User: The target is an Allomuricauda translation elongation factor EFTu/EF1A C-terminal domain-containing protein.

Target sequence: MSIRIDFIAKVKFRTAKEGGRKSPAVEGYRPDLKFEFSESMFMAHQSWIEKDIVYPGDEIHARVTLASPHLLANKLAIGTGFTLNEGIYIVGYGQIEEIINPDLIKKV

Starting nanobody, numbered sequentially: QVQLVESGGALVQPGGSLRLSCAASGFTSSDLRLRWYRQAPGKEREWVAGMLSVFGHSSYEDSVKGRFTISRDDARNTVYLQMNSLKPEDTAVYYCNVESVGSYWGQGTQVTVSS

Predicted structure:
């Protein structure tokens, strides 16, 4: 099944010792994203370019699909940072490397 | 009880430098999201810079990249915004924002860049 991709990011998952996940994640993993410029959380689905299973401590490239991309219209740029969140816990961090959905691109 | 106090705002000439401080107290977690916002007269408040305290990663609004630096001094529990090469368009009230479970704001400090 082909999934619409909004952007590609480099993501680092925290180790369990750092307070991250204690178990691996699989495709369909849906942590909330919190961008450094916003106080809001944004639901998103991700899959990974290099492998199908991601372990705590991994650094990997994610294909990200936002549940509500219109809420981030004109807000994103290459280099924009965000956290991966499971509730109040930060489980990882990402930075945008490529924006596929042009509606998201911050106007200059 | 969480408290944030900004200081360091001043009148400076274009090209000058300032360092803003945000003294933070009452936090029980080291996983803090640290941000600076600013609001110019007649404009909406805009994000300027942010960092995650545990990663040391920082990011900036495009118009301030290369001129502003966000940082933290854990020993003093203080967040800084170093502002260099200031321009008249940087004139605004600057607000410190710290988020953990909740989101907390200071009252702001005025920066005025004028010749």

Advisor: All structures and outcomes here are computed predictions, untested by experiment.

User: Is the nanobody predicted to bind tighter or looser with glycine 50 to asparagine?

Advisor: Looser. Gly50, in CDR2, only grazes target Glu36, and the mutant cannot be placed reliably on the target. There may be no room for a side chain here.

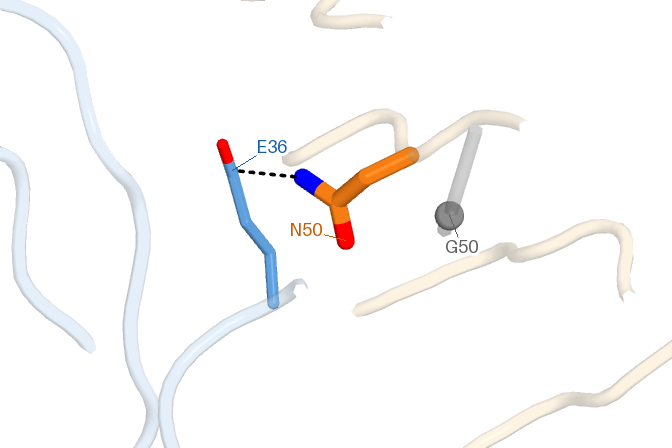
Glycine 50 to asparagine near target Glu36, with old side chains gray, new ones orange and target residues blue. In every panel, a dashed line is a polar contact in that particular model; the text follows the consensus of the predictions, so the two can differ.

User: What is the effect of arginine 33 to tryptophan, arginine 35 to asparagine, serine 58 to tyrosine and glutamate 99 to tyrosine?

Advisor: Unfavourable: predicted binding suffers. The mutant has no dependable pose. It gives up Arg33's hydrogen bonds to target Thr83 and Asn85, Arg35's to the target backbone, and Glu99's salt bridge with target Lys34, but no single loss can be blamed.

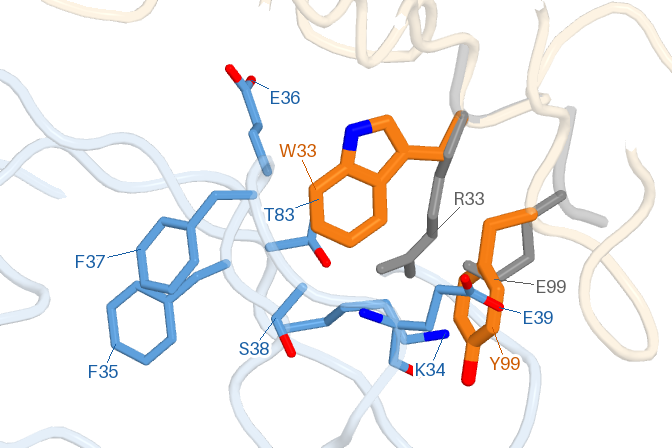
Arginine 33 to tryptophan and glutamate 99 to tyrosine, overlaid on the earlier pose near target Lys34 and Thr83.

User: Does binding go up, down or stay flat with arginine 33 to leucine, leucine 52 to isoleucine, valine 54 to proline and valine 101 to arginine?

Advisor: Up, in the prediction, making this the working design. The pose shifts. In CDR1, Leu33 packs against target Lys34, Glu36 and Thr83, without placing a positive charge beside that lysine. In CDR2, Ile52 moves from target Thr83 to Gly81, Phe82 and Tyr93, and Pro54 also meets Tyr93. Arg101, in CDR3, reaches target Tyr89. Less repulsion and more nonpolar packing plausibly share the credit.

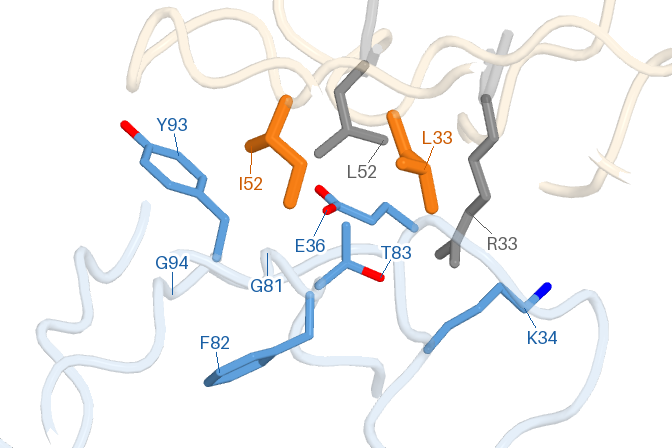
Arginine 33 to leucine and leucine 52 to isoleucine near target Lys34, Thr83 and Tyr93.

User: Do proline 54 to valine and phenylalanine 55 to leucine enhance binding?

Advisor: No, predicted binding is about the same, so neither is kept. Both positions still touch target Tyr93, but Leu55 loses target Gly94 and Gln95. A new hydrogen bond from the nanobody's Asp31 backbone to that tyrosine may compensate.

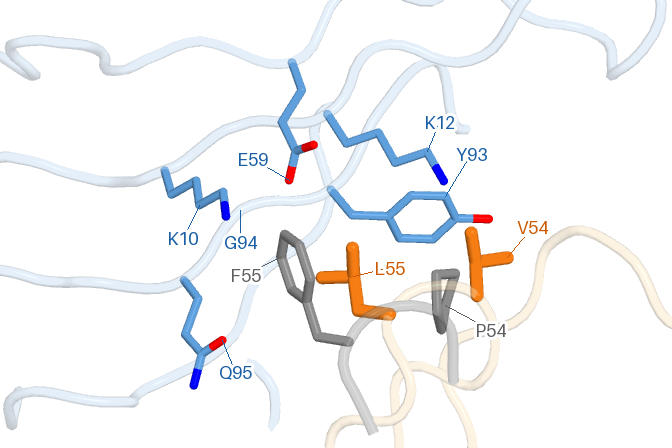
Proline 54 to valine and phenylalanine 55 to leucine near target Tyr93 and Gln95.

User: Is leucine 32 to valine tighter or looser?

Advisor: Tighter, as modelled, and it is kept. Leu32 rests against target Arg14, Ile90 and Tyr93, whereas the smaller valine just brushes Tyr93. The contacts do not explain the gain.

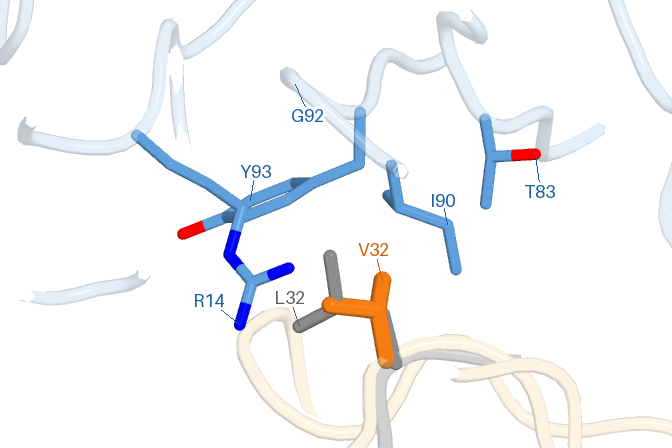
Leucine 32 to valine near target Arg14, Ile90 and Tyr93.

User: How would you characterise histidine 57 to serine with serine 59 to asparagine?

Advisor: Favourable: computed binding improves, and both join the working design. Ser57 gives up histidine's hydrogen bonds to target Glu36, Gln95 and the Gly79 backbone. Asn59 keeps its position's bond to Glu36 and takes over the one to Gly79, so one amide may serve both partners.

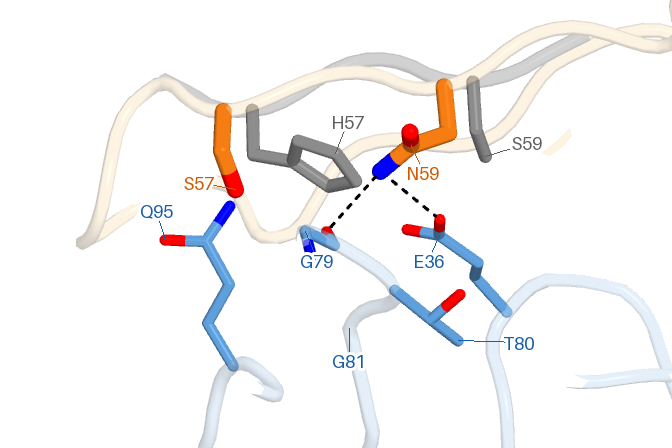
Histidine 57 to serine and serine 59 to asparagine near target Glu36, Gly79 and Gln95.

User: Up, down or flat for valine 32 to tryptophan, leucine 33 to arginine, asparagine 59 to lysine and arginine 101 to leucine?

Advisor: Sharply down, with no trustworthy pose predicted. Tryptophan may crowd the spot where Val32 now packs against target Arg14, Thr83, Ile90 and Tyr93. Arg33 could repel target Lys34, and the hydrogen bonds of Asn59 and Arg101 are also at stake.

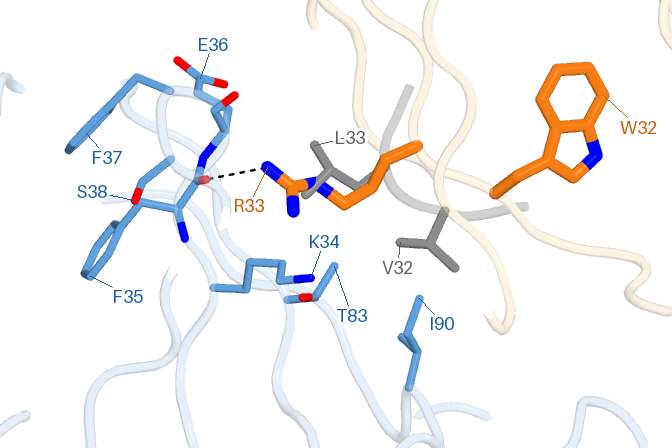
Valine 32 to tryptophan and leucine 33 to arginine near target Lys34, Thr83 and Ile90.

User: Is binding enhanced by serine 30 to lysine, serine 57 to glutamate, serine 100 to isoleucine and arginine 101 to methionine?

Advisor: No, predicted binding is reduced. The backbone hydrogen bond to target Arg14 passes from nanobody position 30 to 100, and Glu57 makes only glancing contact. Met101 loses the hydrogen bond and packing with target Tyr89, and the nanobody's Val32 sheds most of its contacts. These losses probably outweigh the gains, including a salt bridge from its Asp31 to target Lys12.

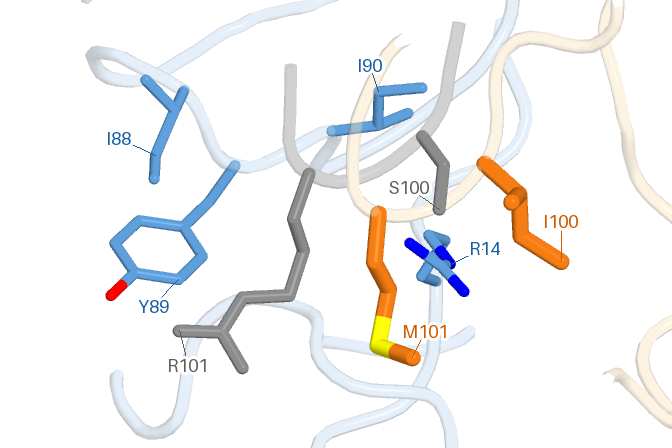
Serine 100 to isoleucine and arginine 101 to methionine near target Arg14 and Tyr89.

User: Tighter or looser with serine 29 to glutamate and leucine 34 to isoleucine?

Advisor: Looser, by prediction. Neither CDR1 position holds a steady target contact before or after, so the effect seems indirect. The nanobody's Val32 loses target Thr83, and its Arg101 loses the hydrogen bond to target Tyr89.

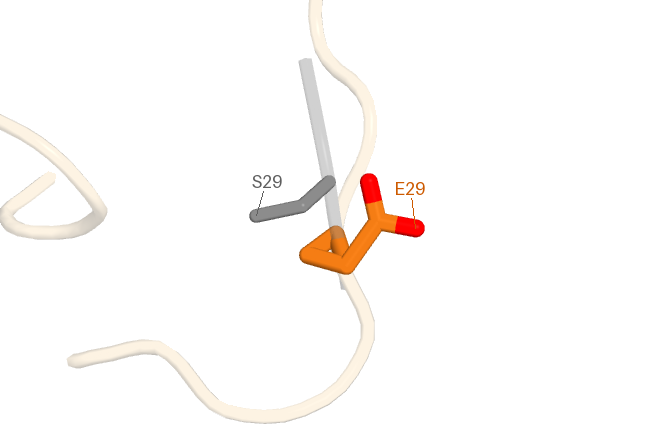
Serine 29 to glutamate, with the old nanobody overlaid on the new pose and no target residue close enough to draw.

User: What is the effect of proline 54 to asparagine with asparagine 59 to leucine?

Advisor: Strongly unfavourable in the model. Asn54 still touches target Tyr93 but lacks proline's rigidity. Leu59 packs against target Glu36 and Thr80, yet its hydrocarbon side chain cannot replace the hydrogen bonds to Glu36 and Gly79. Either mutation could be responsible.

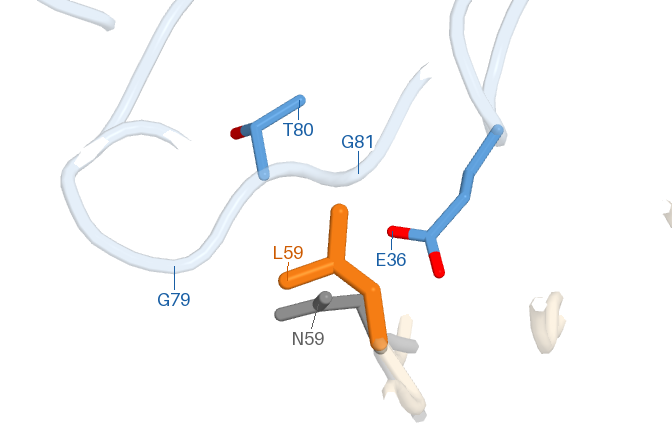
Asparagine 59 to leucine near target Glu36, Gly79 and Thr80.

User: Up, down or flat for isoleucine 52 to glutamate with serine 100 to threonine?

Advisor: Far down, as computed, and the pose is uncertain. Ser100 hardly touches the target, so the likelier cause is putting a charge where Ile52 covers target Gly81, Phe82 and Tyr93, close to the acidic Glu36.

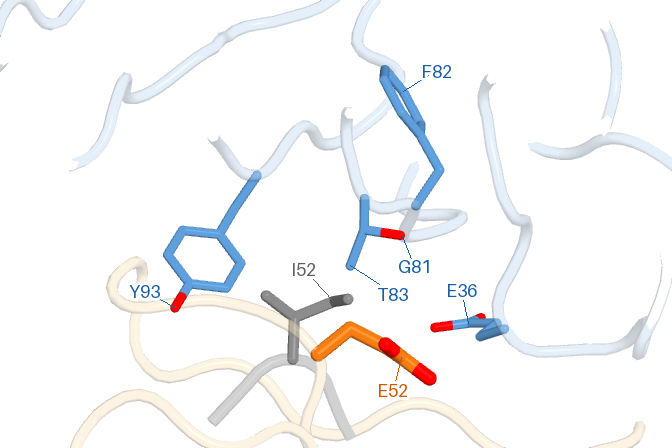
Isoleucine 52 to glutamate near target Glu36, Phe82 and Tyr93.

User: Do serine 30 to leucine and serine 103 to phenylalanine enhance binding?

Advisor: No, predicted binding falls steeply, and no convincing pose emerges. Ser30 bonds to target Arg14 through its backbone, which leucine could also do, and Ser103 has no stable contact. The contacts leave this unexplained.

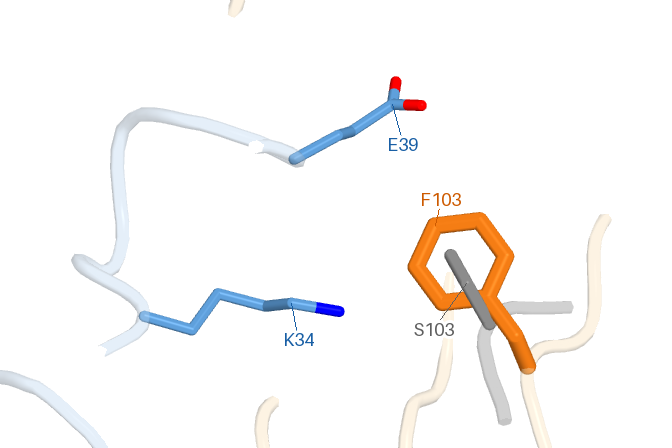
Serine 103 to phenylalanine near target Lys34 and Glu39.

User: Tighter or looser with serine 29 to glutamate and aspartate 31 to isoleucine?

Advisor: Tighter, the model predicts, and both are kept. Glu29 now forms a salt bridge with target Arg14, and the nanobody's Ser30 adds a hydrogen bond to it. Position 31 has no steady contact either way. Since Glu29 made no such bridge alongside Ile34, its value seems to depend on the surrounding loop.

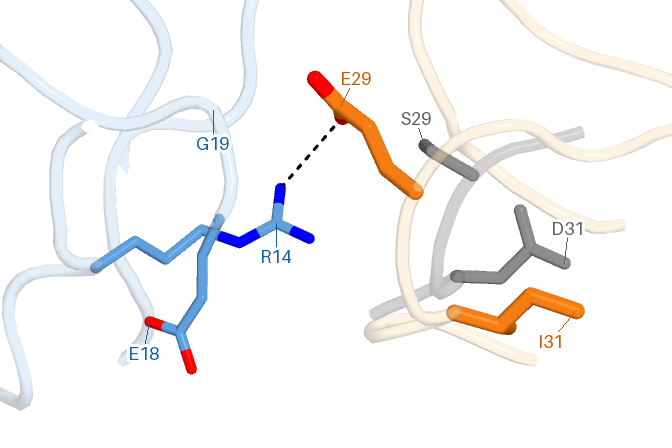
Serine 29 to glutamate and aspartate 31 to isoleucine near target Arg14 and Glu18.

User: How would you characterise proline 54 to valine alone?

Advisor: Very unfavourable: expected binding drops. Valine still packs on target Tyr93, but the nanobody's Ser30 loses a hydrogen bond to target Arg14, and its Phe55 loses target Lys12. Proline may steady the loop, although this mutation was tolerated alongside Leu55 in an earlier design, so context matters.

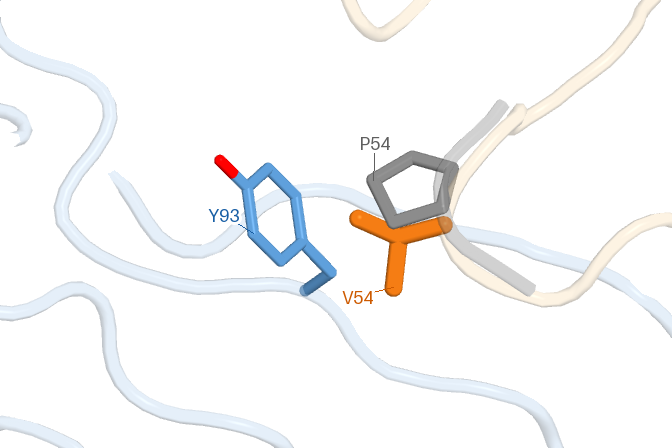
Proline 54 to valine beside target Tyr93.

User: Up, down or flat for glycine 50 to arginine?

Advisor: Steeply down in the prediction, with no reliable pose. Arginine might seem a natural partner for nearby target Glu36, but, as with asparagine, there is probably too little space.

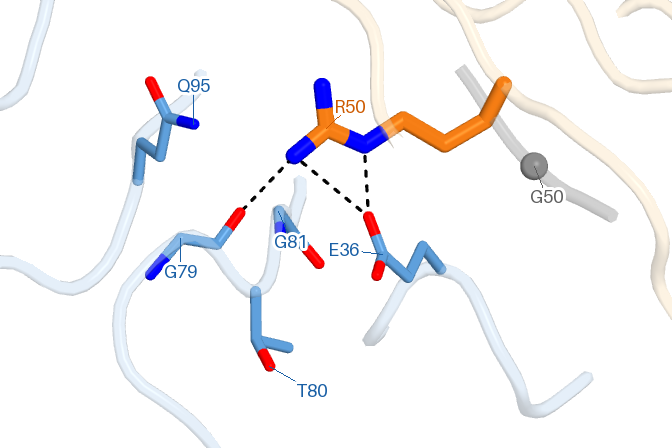
Glycine 50 to arginine near target Glu36 and Gly81.

User: Does isoleucine 52 to glycine enhance binding?

Advisor: No, it greatly reduces predicted binding. Ile52 packs against target Glu36, Gly81, Phe82 and Tyr93, while glycine scarcely reaches Tyr93. This lone mutation suggests that the nonpolar bulk itself matters.

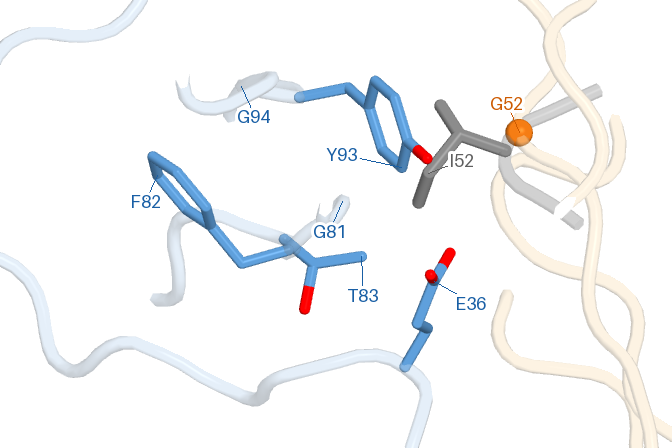
Isoleucine 52 to glycine near target Gly81, Phe82 and Tyr93.

User: Which design is best overall?

Advisor: The working design that gained Glu29 and Ile31. It is predicted to bind far better than the start, with a confidently modelled interface.

Its sequence: QVQLVESGGALVQPGGSLRLSCAASGFTESIVLLRWYRQAPGKEREWVAGMISPFGSSNYEDSVKGRFTISRDDARNTVYLQMNSLKPEDTAVYYCNVESRGSYWGQGTQVTVSS

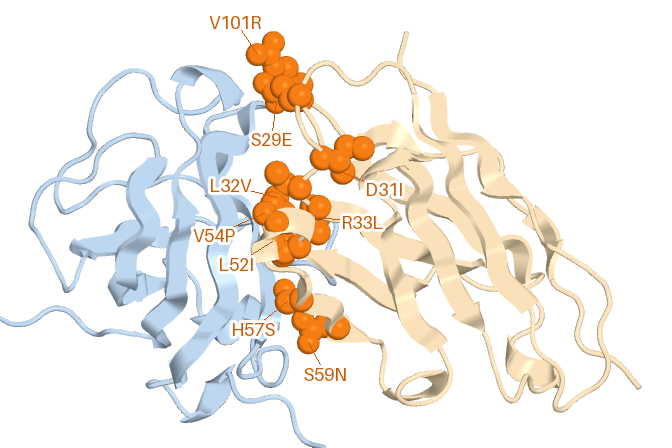
The final complex, with the target pale blue, the nanobody pale orange and changed side chains as orange spheres.

User: What does this target want from a binder?

Advisor: The predictions favor nonpolar packing around target Tyr93 and Thr83, from the nanobody's Val32, Leu33, Ile52, Pro54 and Phe55. Around that, they favor matched polar partners: Asn59 for target Glu36 and Gly79, Arg35 and Trp47 for the target backbone around Glu36, Glu99 for target Lys34, and Glu29 with Ser30 for target Arg14. The long Arg101 side chain reaches target Tyr89.

They argue against enlarging the nanobody's Gly50, stripping the side chain from Ile52 or, in the final setting, replacing Pro54. Less certainly, because these came with other mutations, avoid a charge at 52, bulk at 32, a positive charge at 33 and losing the amide at 59.